# Designing a minibinder against 5-carboxymethyl-2-hydroxymuconate isomerase

The target is 5-carboxymethyl-2-hydroxymuconate isomerase from Pseudomonadota.

Target sequence: MPHLVIEATANLRLETSPGELLEQANAALFASGQFGEADIKSRFVTLEAYRQGTAAVERAYLHACLSILDGRDAATRQALGESLCEVLAGAVAGGGEEGVQVSVEVREMERASYAKRVVARQR

Starting binder sequence: MRRGDSPDERARRAAFLAAAEELYRRYRKNSSAGLYYRFLMLAYESAPVERMEQSLEIFARLLERR

Predicted starting complex, target first:
């Protein structure tokens, strides 16, 4: 951990490639001091089927979920979410008349519910 | 930590601030430069000296690609 999933509507325009955005997000998470460099794992998911609200208006949005182990206080979680939200908002190439909504949720995983192994190279 | 820093760590923090300011000035026309500068200041306030310095290298590389 941490695990980051960025979901974006297929019509969303980005200033950068998804790969560059993931690099920026991982850099911000590393700069937070909270995580080991190699433990930061992120992915980008393009949403082919999506809907925002009920109005007959074309919209785009980006939402990310950062999953971390429990034990960090609320101020730390809030700072992580705000930092990621700034990275993501800065990557959007611009909104239409209503703008693009960008949101981040930081979720805690219980330590008893999380497992990880490093698989060594075979010889 | 920062409050208990050795003389070496204090010198490295001073050098970091100068380097972060120079990085911002060099790339001030880049739309991400201000955001990265704020992240570097957060690292300065809350991260161990080594991680703070590594973050500077990372953000410098990201800016140089643009």
């Amino acid at each position: 951990m941490p695990h980051l999933v960025i979901e974006a509507t297929a019509n969303l325009r980005l200033e950068t490639s998804p790969g560059e955005l993931l690099e920026q997000a991982n850099a911000a998470l590393f700069a937070s001091g909270q995580f080991g460099e190699a433990d930061i794992k992120s992915r980008f998911v393009t949403l082919e089927a999506y809907r925002q609200g009920t109005a007959a208006v074309e919209r785009a949005y980006l939402h990310a979920c950062l999953s971390i182990l429990d034990g960090r206080d609320a101020a730390t979680r809030q700072a992580l979410g705000e930092s990621l939200c700034e990275v993501l908002a800065g990557a959007v190439a611009g909104g239409g008349e209503e703008g693009v909504q960008v949101s981040v949720e930081v979720r805690e995983m219980e330590r008893a519910s999380y497992a990880k192994r490093v698989v060594a190279r075979q010889r | 930590m920062r409050r208990g820093d050795s003389p070496d760590e204090r010198a490295r923090r001073a050098a970091f601030l100068a380097a972060a300011e120079e990085l911002y000035r060099r790339y001030r026309k880049n739309s991400s430069a201000g955001l990265y500068y704020r992240f570097l200041m957060l690292a300065y306030e809350s991260a161990p000296v080594e991680r703070m310095e590594q973050s500077l290298e990372i953000f410098a590389r990201l800016l140089e690609r643009r």

Every structure and outcome here is computed, and none has been measured.

## The contact helices and the loop before helix 2

What happens with phenylalanine in place of binder Leu42 and threonine in place of Ile58? Leu42, in helix 2, only grazes target Ser83, while Ile58, in helix 3, rests against target Ala27 and Phe30.

Prediction: The candidate comes out behind the starting design, which remains the parent sequence. No reliable complex emerges, so neither mutation can be singled out.

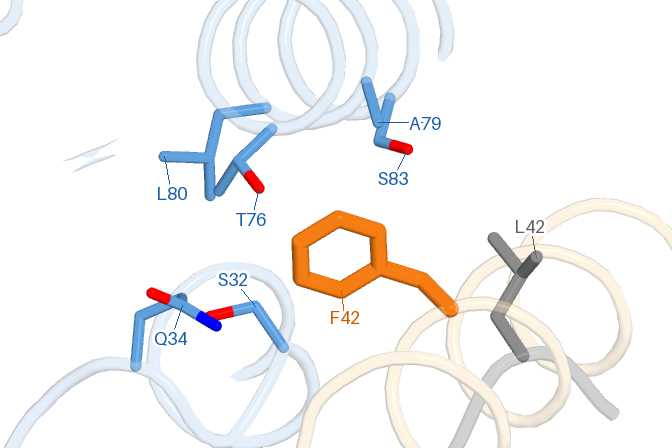
Phenylalanine (orange) in place of Leu42 (gray), with target Ser32, Ala79, Leu80 and Ser83 in blue. Throughout, dashed lines are the polar contacts of just the one model drawn; a bond that most other predictions lack is treated as absent in the text.

How does histidine fare in place of binder Leu35, a helix 2 residue lying against target Glu86 and Val87?

Prediction: It is inferior by the score, and the binder's placement becomes uncertain. A polar ring may be a poor partner for the valine's hydrocarbon surface.

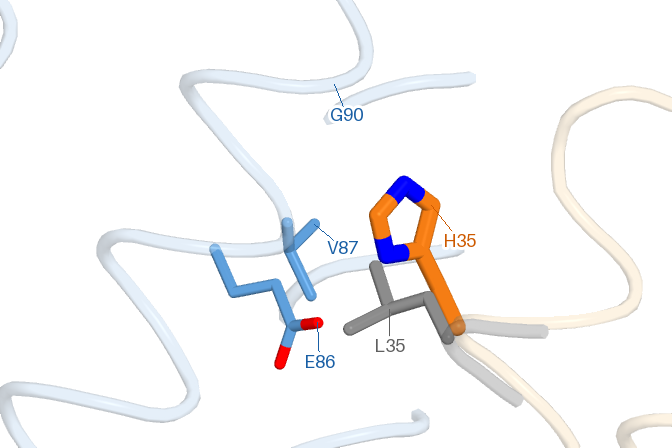
Histidine in place of Leu35, with target Glu86, Val87 and Gly90.

Binder Ser31 sits in a loop and makes no lasting contact with the target. What does arginine do in its place?

Prediction: The modelled interaction gets stronger, and this becomes the parent sequence. Arg31 lies against target Glu15, probably helped by its length and opposite charge. Elsewhere, binder Leu42 meets target Ser32, binder Ala43 meets target Ala31, and binder Arg51 hydrogen-bonds to the backbone of target Gly33.

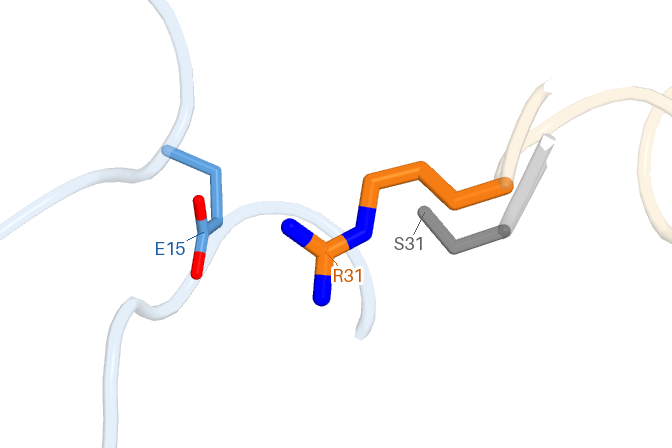
Arginine in place of Ser31, with target Glu15.

What follows from proline in place of binder Arg31, which touches target Glu15, together with isoleucine in place of binder Leu35, which touches target Glu86 and Val87?

Prediction: A large predicted loss follows, and neither mutation is kept. There is no dependable structure to inspect. Proline removes a charge and could distort the loop, but this candidate does not separate the two changes.

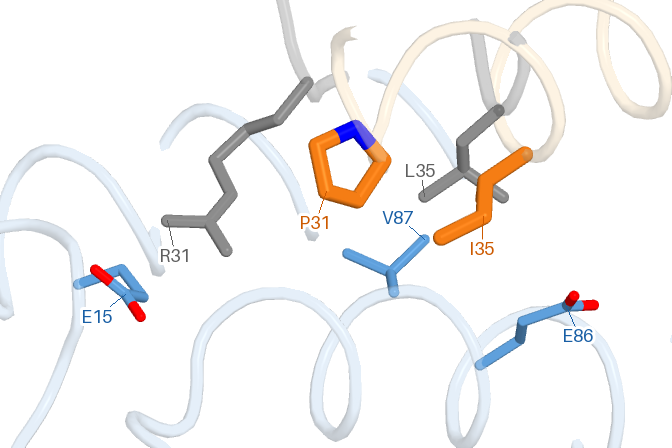
Proline in place of Arg31 and isoleucine in place of Leu35, with target Glu15, Glu86 and Val87.

## Around target Ser83, Glu86 and Val87

What about arginine in place of binder Leu42 and alanine in place of Met52? Leu42 now touches target Ser32, while Met52, in helix 3, has no consistent target partner.

Prediction: The pair comes out ahead, and both mutations enter the parent sequence. Arg42 forms a hydrogen bond with target Ser83 and a salt bridge with target Glu86, neither of which a leucine side chain can make. Binder Arg51 shifts a hydrogen bond from the backbone of target Gly33 to that of Phe30. Ala52 stays out of steady contact, so Arg42 is the likelier contributor, though it is not tested alone.

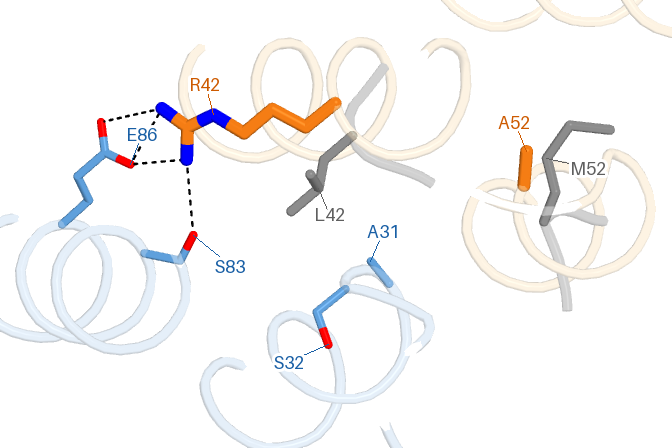
Arginine in place of Leu42 and alanine in place of Met52, with target Ala31, Ser32, Ser83 and Glu86.

How does the binder's loop respond to tyrosine in place of Arg31, the neighbor of target Glu15?

Prediction: The candidate is about level with the parent sequence, so arginine stays. Tyr31 leans on target Gly90 instead, which suggests that a long side chain can find more than one useful contact here.

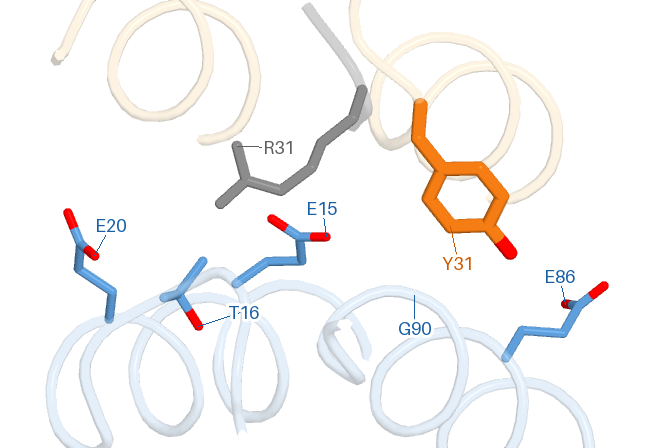
Tyrosine in place of Arg31, with target Glu15 and Gly90.

Binder Phe39, in helix 2, nestles against target Ala28, Ser83 and Val87. What is the effect of histidine in its place?

Prediction: The mutation is expected to reduce affinity sharply and is dropped. His39 still touches target Ala28 and Ser83, and even hydrogen-bonds to the Ser83 backbone, but it loses Val87. The new bond probably cannot repay the cost of stripping water from a polar ring in a largely nonpolar site.

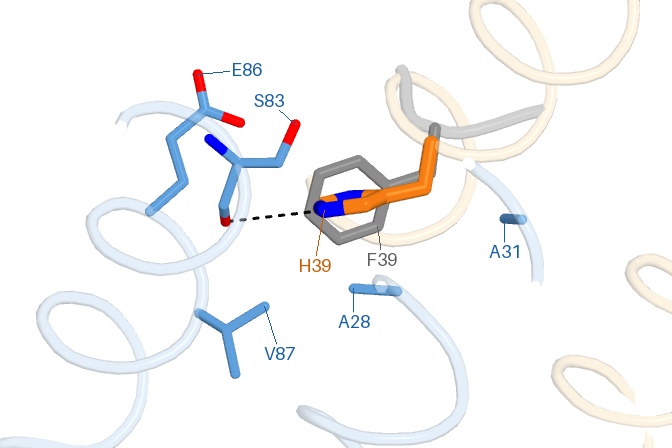
Histidine in place of Phe39, with target Ala28, Ser83 and Val87.

What does tyrosine do in place of binder Leu35, against target Glu86 and Val87?

Prediction: The modelled interaction gets weaker, and leucine stays. Tyr35 keeps both contacts, and binder Arg31 gains a salt bridge to target Glu15 and a hydrogen bond to the backbone of target Val92. However, binder Ser32 and Tyr36 lose their hydrogen bonds to target Gln24. The bulky ring may nudge this end of helix 2 out of position.

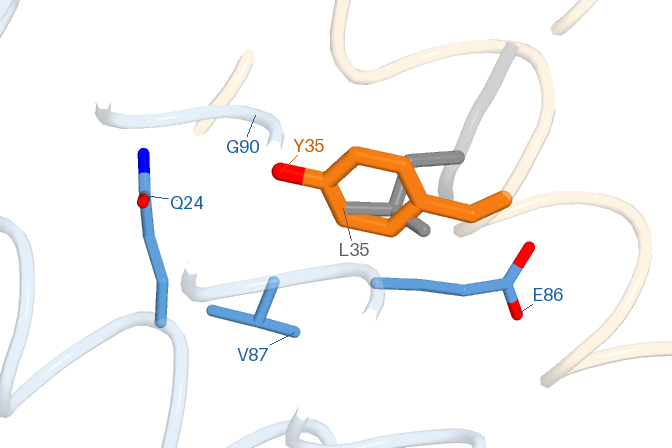
Tyrosine in place of Leu35, with target Gln24, Glu86 and Val87.

What comes of lysine in place of binder Arg42 and tryptophan in place of Arg51? Arg42 bonds to target Ser83 and Glu86. Arg51, in helix 3, lies along target Phe30 and Gly33 and hydrogen-bonds to the backbones of target Phe30 and Phe35.

Prediction: The candidate falls far behind and is set aside, with no trustworthy binding arrangement. Lysine keeps the charge with less reach, and tryptophan cannot reproduce arginine's spread of hydrogen bonds. Either change could be responsible.

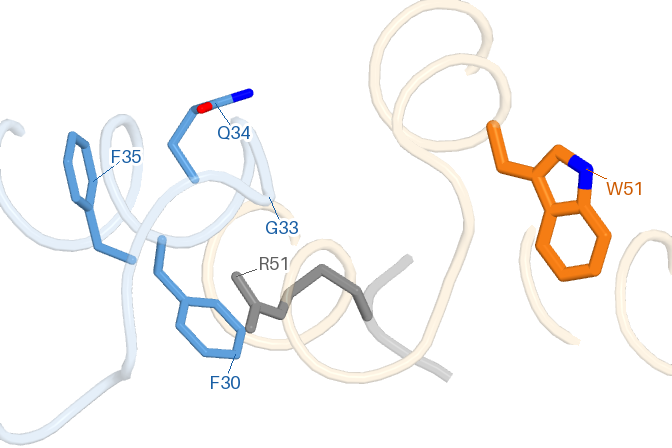
Tryptophan in place of Arg51, overlaid on the earlier design's pose, with target Phe30, Gly33 and Phe35.

Tyrosine in place of binder Phe39 adds a hydroxyl to the ring that meets target Ala28, Ser83 and Val87. What difference does it make?

Prediction: The predicted loss is large, and the parent sequence stands. The binder cannot be placed with confidence. As with histidine, polarity may be unwelcome here, and the longer side chain may also lack room.

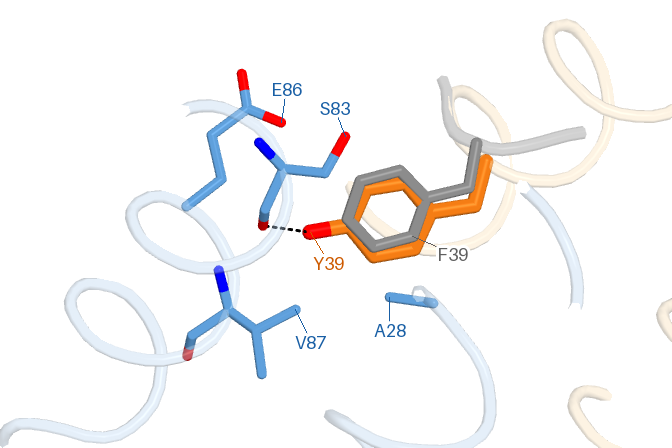
Tyrosine in place of Phe39, with target Ala28, Ser83 and Val87.

## The target's alanine patch and its borders

How does the design fare with alanine in place of binder Phe59, which covers target Ala27 and Ala31 from helix 3?

Prediction: It is far inferior by the score, so Phe59 is retained. Ala59 makes no stable target contact, and binder Arg51 loses its hydrogen bond to target Phe30. The target's alanines protrude so little that the binder probably has to supply the bulk that closes the gap.

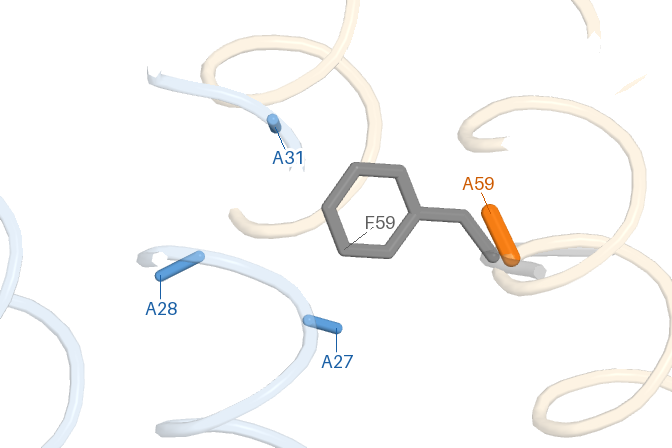
Alanine in place of Phe59, with target Ala27, Ala28 and Ala31.

What happens with isoleucine in place of binder Phe39, the ring against target Ala28, Ser83 and Val87?

Prediction: The mutation is expected to enhance affinity and joins the parent sequence. Ile39 touches only target Ala28. Binder Ala43 gains contact with target Ala31 as binder Phe59 loses it, and binder Arg42 gives up its bond to target Ser83. These contacts do not readily explain the gain. A compact, nonpolar side chain may seat the helix better, which would also fit the losses with histidine and tyrosine.

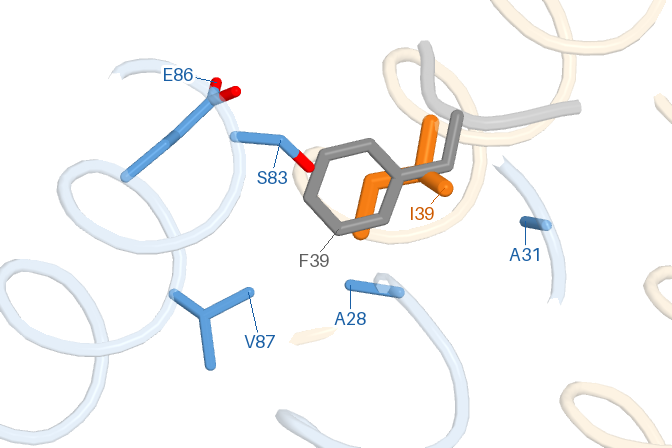
Isoleucine in place of Phe39, with target Ala28, Ala31, Ser83 and Val87.

What results from alanine in place of binder Leu35 and proline in place of Arg65? Leu35 contacts target Glu86 and Val87, and Arg65, at the end of helix 3, forms a salt bridge with target Glu23.

Prediction: The modelled interaction is essentially unchanged, and neither mutation is adopted. Ala35 reaches only target Glu86, the salt bridge to target Glu23 disappears, and binder Ser32 and Tyr36 release target Gln24. New packing, including binder Phe59 on target Ala31, may compensate, or the lost contacts may matter little.

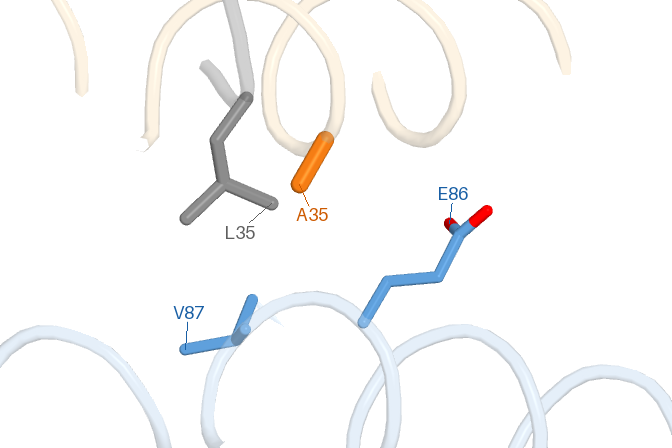
Alanine in place of Leu35, with target Glu86 and Val87.

Binder Arg51 touches target Phe30 and Gly33 and bonds to the target backbone at Phe30 and Phe35. How does isoleucine do in its place?

Prediction: It roughly ties with the parent sequence, which keeps arginine. Ile51 cannot make those hydrogen bonds but fits against target Phe30, Ala31 and Gly33, while binder Arg42 regains its bond to target Ser83. Nonpolar packing appears able to stand in for the polar contacts.

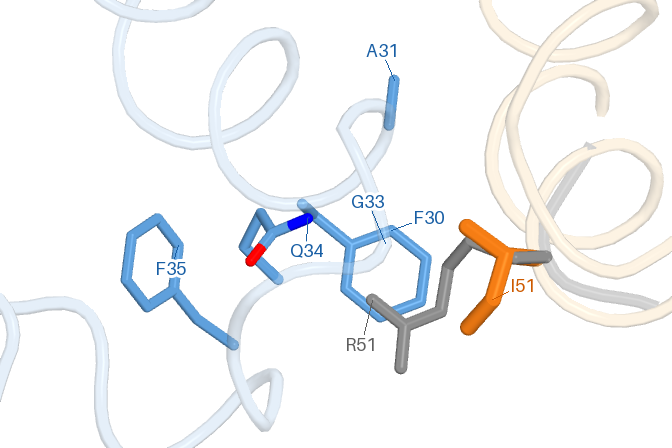
Isoleucine in place of Arg51, with target Phe30, Ala31, Gly33 and Phe35.

What about alanine in place of binder Arg42 and leucine in place of Ala43? In helix 2, the arginine pairs with target Glu86 and its small neighbor touches target Ala31.

Prediction: The candidate comes out far behind and is discarded. No convincing complex is found. Losing the salt bridge and crowding target Ala31 are both plausible causes, and they cannot be told apart here.

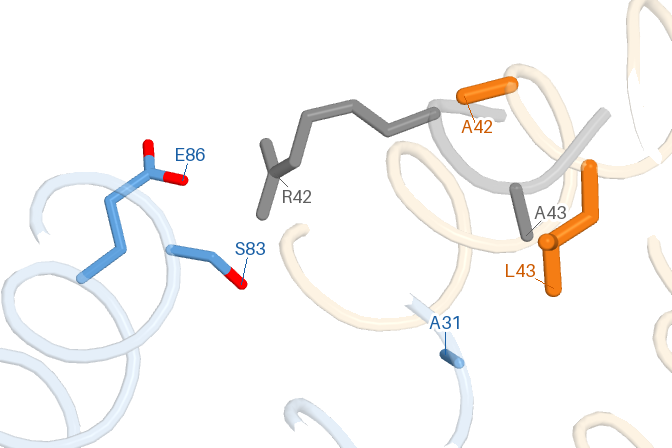
Alanine in place of Arg42 and leucine in place of Ala43, with target Ala31, Ser83 and Glu86.

Binder Ser55 meets target Ala31 from helix 3. What does methionine do in its place?

Prediction: The modelled interaction gets much weaker, so serine stays. The binder has no well-defined position on the target. The helices may approach too closely here to admit a long side chain.

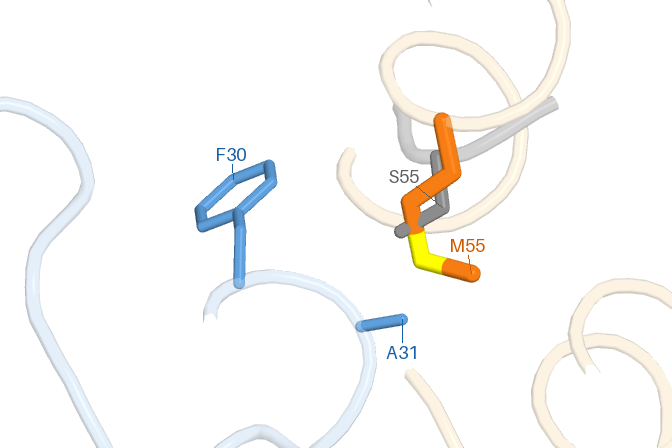
Methionine in place of Ser55, with target Phe30 and Ala31.

## Nonpolar contacts along helices 2 and 3

What is the effect of tyrosine in place of binder Leu62, which leans on target Glu23 from helix 3?

Prediction: The two designs are comparable by the score, and leucine remains. Tyr62 touches the same glutamate, and added contacts from binder Arg38 and Arg42 to target Glu86 and Ser83 bring no net benefit. This position probably has room to spare.

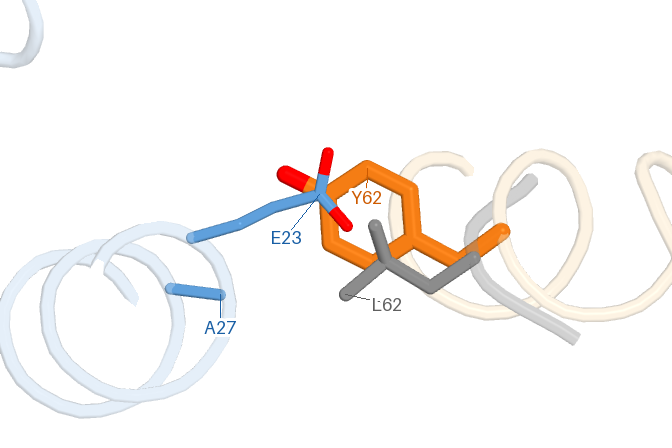
Tyrosine in place of Leu62, with target Glu23 and Ala27.

How does isoleucine in place of binder Leu35, beside target Glu86 and Val87, fare as a lone mutation?

Prediction: Expected affinity holds about steady, and the parent sequence is kept. Ile35 preserves both contacts. Binder Ser32 and Tyr36 lose their hydrogen bonds to target Gln24, while binder Ile39, Phe59 and Leu62 gain packing. This points toward proline as the problem in the earlier pairing with Ile35, although the parent sequence has since changed.

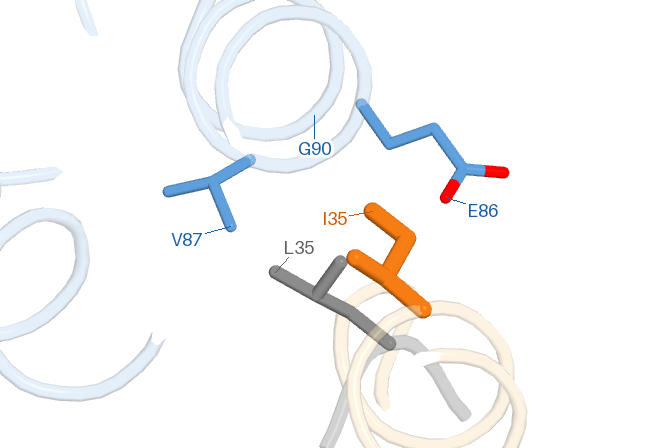
Isoleucine in place of Leu35, with target Glu86, Val87 and Gly90.

What follows from valine in place of binder Ala43, which touches target Ala31, and leucine in place of binder Ile58, which touches target Phe30?

Prediction: The result is a large predicted loss, and neither mutation is carried forward. Val43 still meets target Ala31, while Leu58 contacts target Ala27 instead of Phe30. Extra bulk at position 43 or lost packing on the aromatic ring could be responsible, but neither is isolated.

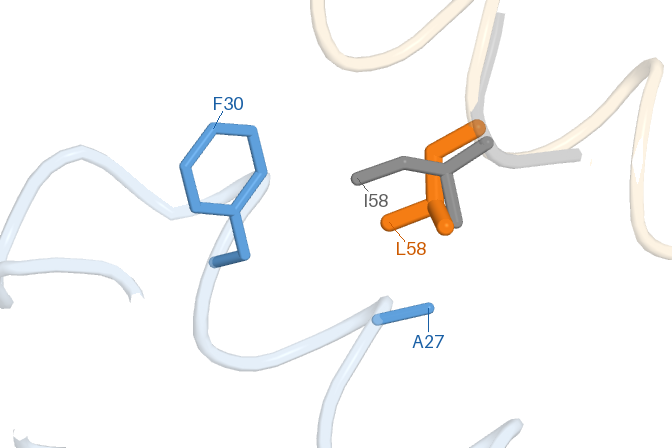
Leucine in place of Ile58, with target Ala27 and Phe30.

## The whole interface

The best design has arginine in place of Ser31, isoleucine in place of Phe39, arginine in place of Leu42 and alanine in place of Met52. It comes out far ahead of the start in the prediction, and its interface is modelled with confidence.

Final binder sequence: MRRGDSPDERARRAAFLAAAEELYRRYRKNRSAGLYYRILMRAYESAPVERAEQSLEIFARLLERR

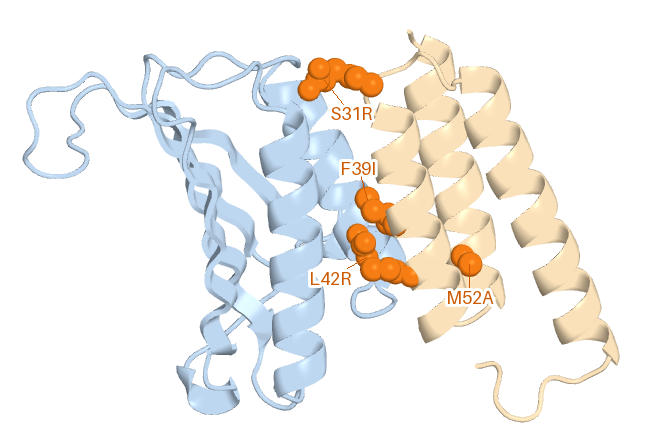
The final complex, with the target in pale blue, the binder in pale orange and the side chains that differ from the start as orange spheres.

The predictions favor a closely fitted, mostly nonpolar surface over target Ala27, Ala28, Phe30 and Ala31. On the binder, that means a large hydrophobic side chain at 59 and a compact one at 39, where polar rings are best avoided. They also favor small residues at binder positions 43 and 55 and isoleucine at 58, though the evidence for 43 and 58 comes only from paired mutations.

Around this center, the predictions favor binder Arg42 joining Arg38 at target Glu86, again on evidence from paired mutations. A long side chain suits binder loop position 31, where proline is suspect, and binder position 35 does better with an aliphatic residue than with histidine or tyrosine. Binder positions 51, 62 and probably 65 allow more freedom, so the priority is to preserve the fit over the target's alanines and the charge pairing at its Glu86.